The target is a bacterial helix-turn-helix protein with this sequence: MELTSIGKNIRKFRHALSLRLEDLAEKAGLSVNYVGALERGEKFPSLGSFILIANALEVSADLLLADVLTAGYTVKESLLAEKLDGLSVPQRNQVYTVLDALLQTIQ

The starting binder is an antibody Fv, numbered sequentially along each chain: VH: QITLKESGPTLVKPTQTLTLTCTVSGFSGSYAVDNWIRQPPGKALEWLGVIGPLGSTKYNAAFMSRLTITKDNSKNQVVLTMNNMDPVDTATYYCARIILTPSSARYDYWGQGTLVTVSS VL: DIQMTQSPSSLSASVGDRVTITCKASQDTEKYLAWYQQKPGKAPKLLIYDASTRATGVPDRFSGSGYGTDFTFTISSLQPEDIATYFCQQSDSSPLTFGQGTKLEIK

The two are predicted to dock like this:
Amino acid sequence: MELTSIGKNIRKFRHALSLRLEDLAEKAGLSVNYVGALERGEKFPSLGSFILIANALEVSADLLLADVLTAGYTVKESLLAEKLDGLSVPQRNQVYTVLDALLQTIQ
Amino acid sequence: QITLKESGPTLVKPTQTLTLTCTVSGFSGSYAVDNWIRQPPGKALEWLGVIGPLGSTKYNAAFMSRLTITKDNSKNQVVLTMNNMDPVDTATYYCARIILTPSSARYDYWGQGTLVTVSS
Amino acid sequence: DIQMTQSPSSLSASVGDRVTITCKASQDTEKYLAWYQQKPGKAPKLLIYDASTRATGVPDRFSGSGYGTDFTFTISSLQPEDIATYFCQQSDSSPLTFGQGTKLEIK
């Protein structure tokens, strides 16, 4: 499992929002050094820090975990959001339950 | 297929407020990042700012005192408001959308552009 | 702000020629450099992102290379429909900044 991909995805989506590292750190309520270390793969986020970052980037967890989740691998770009929009709330909740279980195992 | 269209063209007098609406057709996804970018006649493109999937914004510091970007996902609209217009703000204004996917965050869609003329 | 300087500002070439355009950033942008094509009266179209990755549907004759501050865009065999202005854009740092463009004409 290549966990440095989480940091690479954090950086990718931070760039998409045109945020500096300092901007993301401020939005997430985390130190600049810590967020920098997460992006470079030098540290692994706790669940709490992961959630703060995902919320600051306004992305779902599956976008940050895309390269480490077997259920969420990305063969077809741009279609994931459509597939989730086509699901009922109970069905979306099933997807997120898998994410919660996986996140527990990597803490 | 995603299509973006800016409102306009618009003629604005100096000191007035510009409002441009970008209407997005097709996939409207909650994981899209929208930008406003302008091109003065014969000059390079200038990035104005960005609005994230849930409405957070980042503006170019050169414009941030008079610039507001909002979005209404229920109407598939992204709105630029720019106060205190000046003739130097005459340009073609574009909206552009990045769809956020696990493999790409640089898959841009651009509107056709709309001319904004600022003159007395 | 990161300044993007393109060379040349204009270029005239024959069908079938190899065309090369360069872009120099005032600061390190790593790989976060894109190339766009803009035809008269039209919106820019993304050709290359992350310095060397072709966007979907872009013909193989378009390529990019580089890292850091020095980037190159190449059209391997110029076609009549390639008449346009080409420009680079960095997305490593806010604000996003663009090169001034290179106007490409056919002799």

The site spans the target's helical Arg11 to Leu17, the loop after it and nearby residues such as Asp23, Glu58 and Leu63. Binder residues are marked VH or VL; unmarked residues are the target's. All structures and outcomes here are computed, not measured.

What happens with VH Val33→Gln, Ala105→Thr and Arg106→Ala?

Result: The variant ranks far worse, with no reliable pose. VH Val33 lay against Leu17, VH Arg106 grazed His15 and Ala16, and VH Ala105 had no stable contact. Polar glutamine may suit the leucine poorly, but its effect is not isolated.

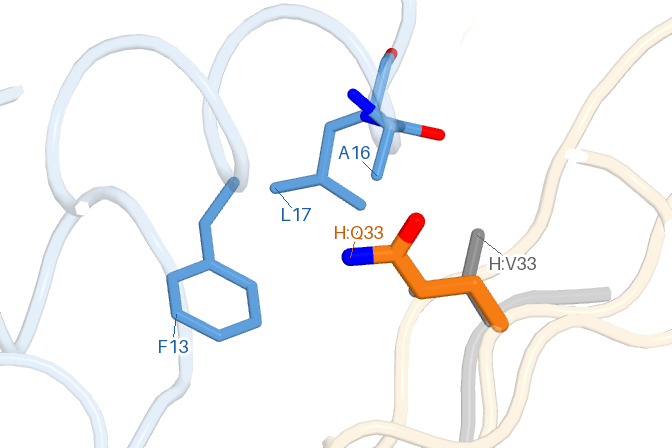
VH Val33→Gln near Phe13, Ala16 and Leu17, with the old side chain gray, the new orange and target residues blue. Dashes in these pictures mark polar contacts in a single prediction; the text goes by what most predictions agree on, which may be fewer bonds.

How do VH Ser56→His and Thr101→Asn fare with VL Ser94→Tyr?

Result: The calculation strongly disfavors them and cannot place the binder reliably. VH Ser56 hydrogen-bonded to Glu58 and VL Ser94 to the Ser18 backbone, while VH Thr101 only skimmed the target. Rings may not fit where these serines sit.

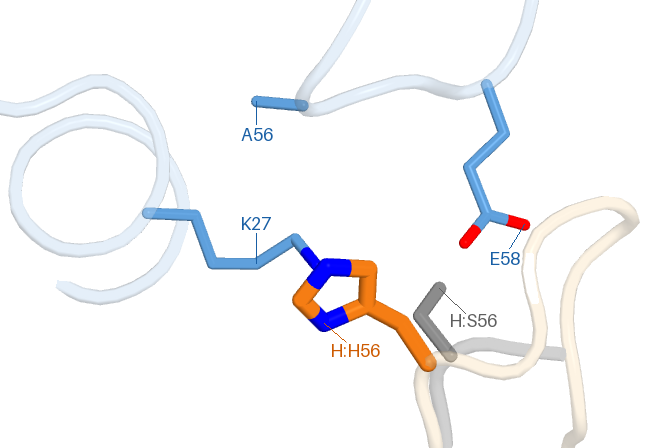
VH Ser56→His, overlaid on the earlier pose, near Lys27, Ala56 and Glu58.

What about VH Gly52→Lys and Thr101→Tyr?

Result: Predicted affinity decreases sharply, and no dependable pose emerges. VH Gly52 brushed Leu17 and Glu58, and VH Thr101 brushed Lys12, Phe13 and Leu63. Light contact need not mean room for a large side chain.

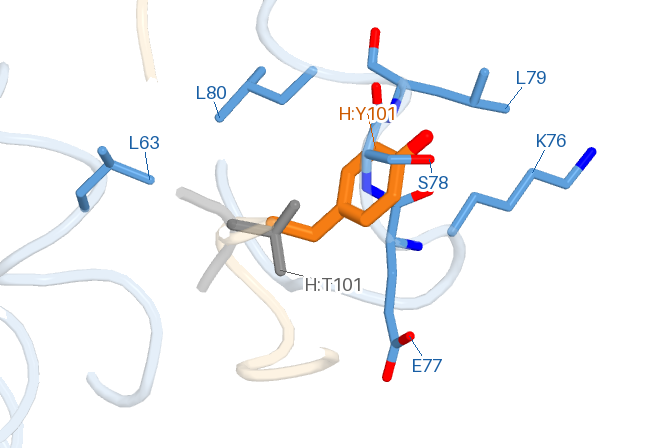
VH Thr101→Tyr, overlaid on the earlier pose, near Leu63 and Lys76 to Leu80.

What follows from VH Ser30→Gly, Ser104→Gly and Ala105→Ile?

Result: This variant ranks higher and becomes the best design so far. The serines made only glancing contacts, while VH Ile105 in CDR-H3 now rests against Lys12 and Phe13, plausibly burying more nonpolar surface. Hydrogen bonds appear from VH Tyr31 to Ser60 and VH Ser56 to Lys27, although VH Lys58 leaves Leu19 and VL Ser94 loses its Ser18 bond.

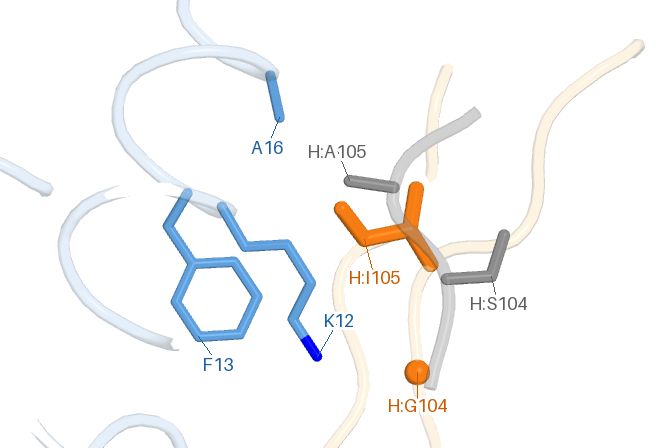
VH Ala105→Ile and Ser104→Gly near Lys12, Phe13 and Ala16, with the old binder overlaid on the new pose.

How does VH Val33→Thr fare with VL Leu96→Gly?

Result: Predicted affinity increases, and both substitutions are kept. The binder shifts, VH position 33 moves from Leu17 to Ala16, and VL position 96 gives up a faint Ser18 contact. VH Tyr31 trades its Ser60 bond for one to the Leu57 backbone and settles against Phe13. That may outweigh the packing lost between VH Pro53 and Glu58 and between VH Ile105 and Lys12.

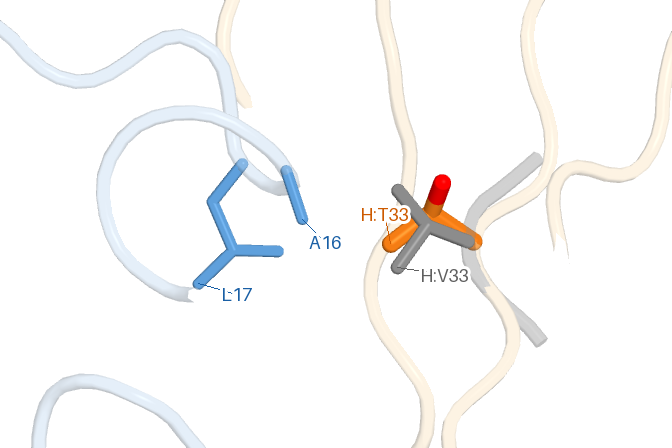
VH Val33→Thr beside Ala16 and Leu17.

What do VH Val50→Tyr, Gly55→Tyr, Ser56→Asn and Gly104→Glu do?

Result: The design ranks far lower, without a credible pose. In CDR-H2, VH Val50 touched Leu17 while VH Gly55 and Ser56 held Glu58 through their backbones, so added bulk may disrupt a close fit. VH Gly104 merely grazed Lys12.

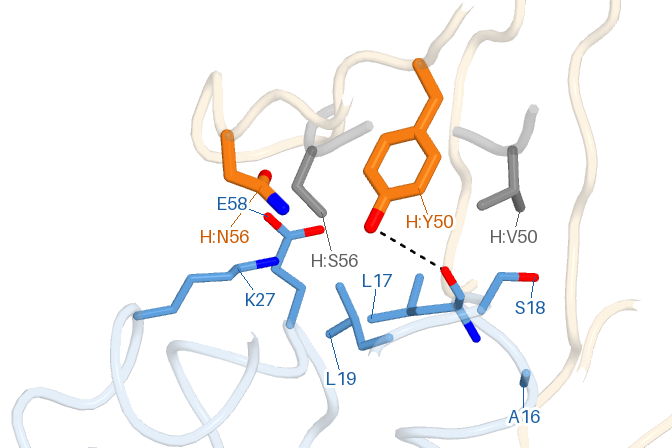
VH Ser56→Asn and Val50→Tyr near Leu17, Lys27 and Glu58.

What about VH Thr101→Ser, Ser103→Asp and Tyr107→Phe?

Result: The calculation disfavors the set. None of these CDR-H3 positions contacts the target consistently before or after, so contacts do not explain the decline.

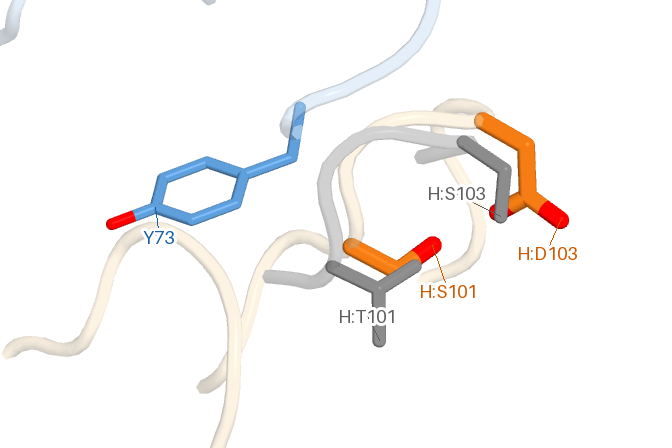
VH Ser103→Asp and Thr101→Ser with the target's Tyr73.

How do VH Gly52→Arg, Leu54→His and Ser56→Lys fare with VL Tyr32→Thr?

Result: They rank far worse, leaving the pose uncertain. VH Leu54 and Ser56 gripped Glu58, and VL Tyr32 lay against Arg11 and His15, hydrogen-bonding to the former. Positive charges could complement Glu58, but long side chains may disturb the loop that holds it.

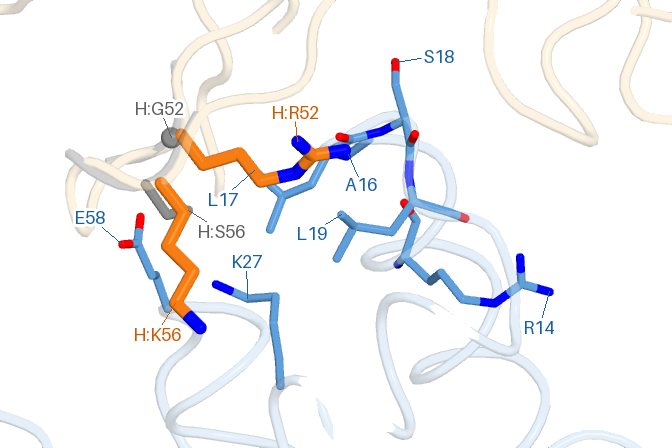
VH Ser56→Lys and Gly52→Arg, overlaid on the earlier pose, near Leu17, Lys27 and Glu58.

What comes of VH Thr33→Met, Ser56→Tyr and Pro102→Lys with VL Tyr32→Asp?

Result: Predicted affinity decreases greatly, and no trustworthy pose is found. Every replaced residue had a partner: Ala16 for VH Thr33, Glu58 for VH Ser56, Leu63 and Tyr73 for VH Pro102, and Arg11 and His15 for VL Tyr32. A charge beside nonpolar Leu63 is one possible cost.

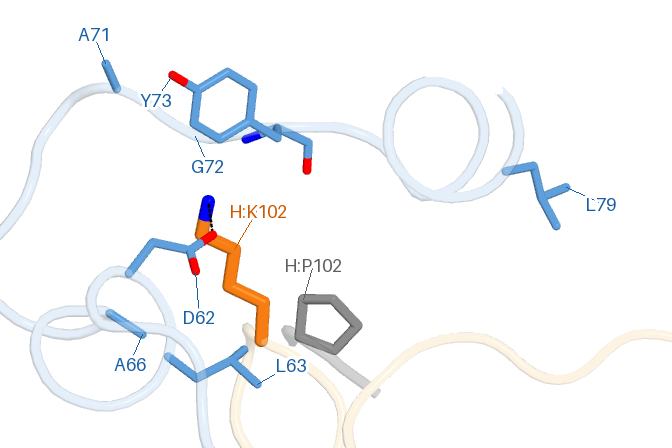
VH Pro102→Lys near Leu63, Ala66 and Tyr73.

What if VH Gly104→Ser and VL Gly96→Leu restore two starting residues?

Result: The ranking is essentially unchanged, and neither is kept. VH Ser104 hydrogen-bonds to Lys12, and VL Leu96 brushes Ser18. This suggests, without isolating either, that these glycines were not central to the earlier gains.

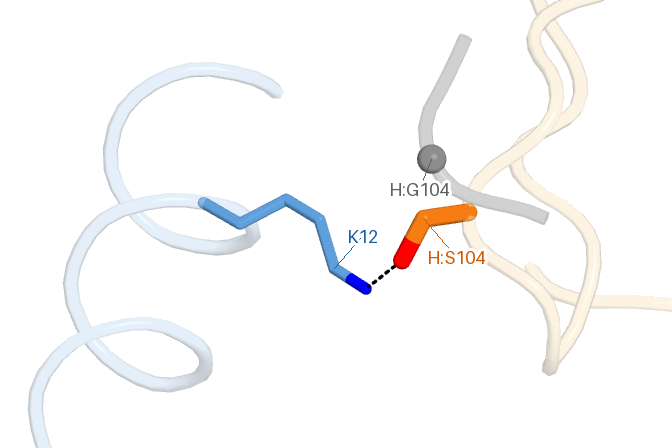
VH Gly104→Ser beside Lys12.

How do VH Val50→Ile, Leu54→Ala and Gly104→Tyr fare with VL Asp92→Glu?

Result: Predicted affinity stays about level, so the best design so far stands. VH Tyr104 nestles against Asn9, Lys12, Phe13 and Ala66, bonding to Asn9 and the Leu63 backbone. The other substitutions preserve their contacts, while VH Thr33 loses Ala16. More contacts do not guarantee a higher rank.

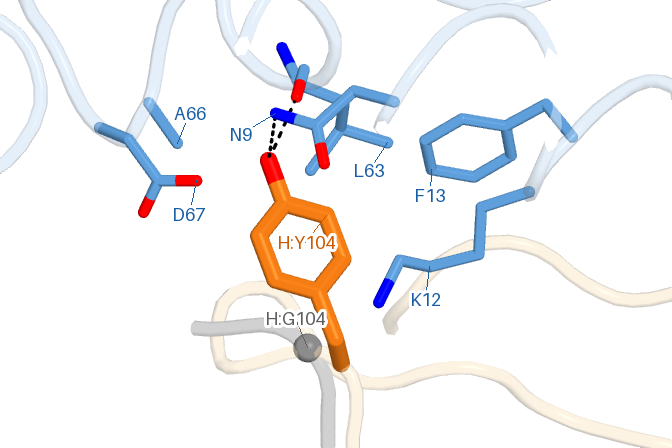
VH Gly104→Tyr near Asn9, Lys12, Phe13, Leu63 and Ala66.

What happens with VH Ala32→Pro, Ser56→Thr, Leu100→Ile and Asp108→Val?

Result: The calculation favors this set, which is carried forward. VH Thr56 keeps the Glu58 bonds and both packs against and hydrogen-bonds to Lys27. Threonine retains serine's hydroxyl and adds only a methyl group, which may explain the fit, though the credit cannot be divided. VH Ile100 still meets Lys12 and Phe13, and VH positions 32 and 108 remain without stable contacts.

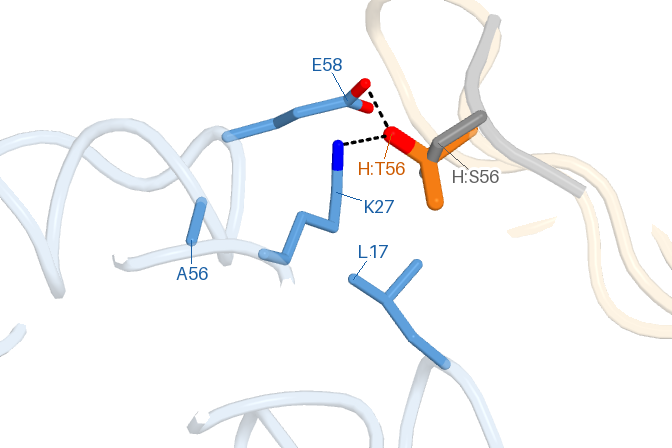
VH Ser56→Thr near Lys27 and Glu58, with the old binder overlaid on the new pose.

What about VH Phe27→Tyr, Val50→Ile and Pro53→Gly with VL Ser91→Phe?

Result: This variant ranks far lower. VH Phe27 lay against Glu82 and Lys83, whereas the more polar tyrosine only grazes Asp85. Contacts at the other substituted positions change little, though glycine may loosen CDR-H2. VH Tyr31 gains Leu17, but VH Thr33 loses Ala16 and VL Asp92 loses its salt bridge with Arg11.

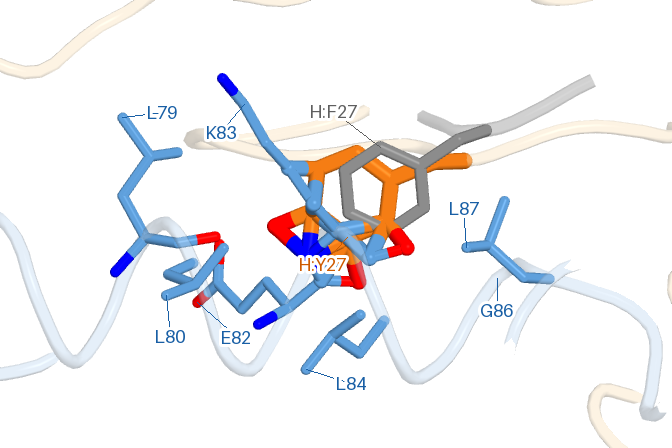
VH Phe27→Tyr near Glu82, Lys83 and Leu84.

What do VH Phe27→Val, Gly29→Pro, Lys58→Asn and Ile100→Val do?

Result: Predicted affinity decreases. The pose shifts, VH Val27 loses the ring's packing, and VH Thr56 loses its Lys27 bond. Neutral VH Asn58 bonds to the Leu17 and Ser18 backbones and removes a like charge near Arg20, but sacrifices the Asp23 salt bridge, perhaps a poor trade. VH position 29 stays peripheral, and VH Val100 retains Lys12 and Phe13.

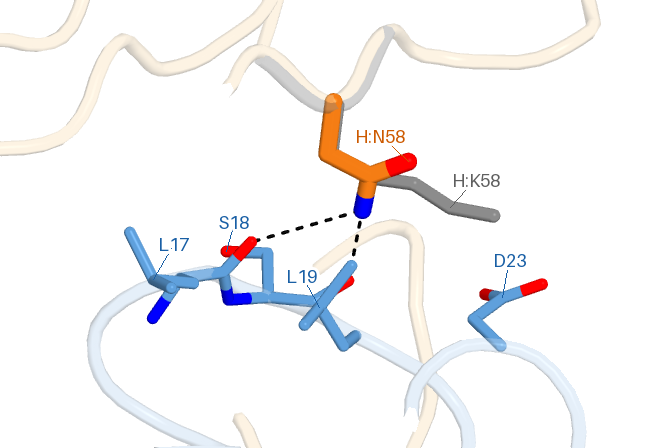
VH Lys58→Asn near Leu17, Ser18, Leu19 and Asp23, with the old binder overlaid on the new pose.

How do VH Ser28→Arg and Pro102→Asp fare with VL Glu30→Met?

Result: The combination ranks worse. Uncharged VL Met30 cannot keep the Arg11 salt bridge, and VL Asp92 loses its own, a likely cost. VH position 102 moves from Leu63 to Tyr73, and VH position 28 drops a faint Glu82 contact.

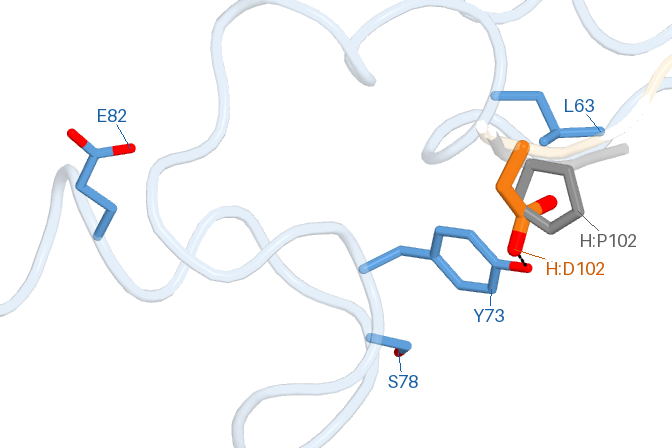
VH Pro102→Asp near Leu63 and Tyr73.

The best design overall comes from round 12 and ranks far better than the start, with moderate confidence in its predicted interface. It carries VH Ser30→Gly, Ala32→Pro, Val33→Thr, Ser56→Thr, Leu100→Ile, Ser104→Gly, Ala105→Ile and Asp108→Val, plus VL Leu96→Gly.

Its sequence is: VH: QITLKESGPTLVKPTQTLTLTCTVSGFSGGYPTDNWIRQPPGKALEWLGVIGPLGTTKYNAAFMSRLTITKDNSKNQVVLTMNNMDPVDTATYYCARIIITPSGIRYVYWGQGTLVTVSS VL: DIQMTQSPSSLSASVGDRVTITCKASQDTEKYLAWYQQKPGKAPKLLIYDASTRATGVPDRFSGSGYGTDFTFTISSLQPEDIATYFCQQSDSSPGTFGQGTKLEIK

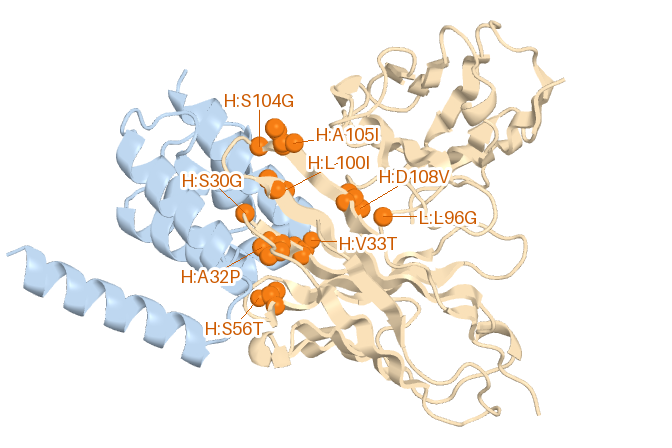
The final complex, with the target pale blue, the binder pale orange and side chains that differ from the start as orange spheres.

Every round combines substitutions, so preferences at single positions are inferences. The predictions favor a compact CDR-H2 whose backbone at VH positions 54 to 56 holds Glu58, with glycine at VH 52 and a small hydroxyl side chain at VH 56. They favor complementary charges, with VL Glu30 and Asp92 facing Arg11 and VH Lys58 facing Asp23.

Favored packing comes from rings: VH Phe27 on Glu82 and Lys83, VH Tyr31 on Phe13, and VL Tyr32 on Arg11 and His15. Modest side chains complete it: VH Thr33 on Ala16, VH Val50 on Leu17, VH Ile100 on Lys12 and Phe13, and VH Pro102 on Leu63. VH position 104 tolerates glycine, serine or tyrosine. The predictions disfavor sets that put long or bulky side chains at VH 33, 52 or 56, add charge at VH 102, replace VH Phe27 or VL Tyr32, or break the salt bridges.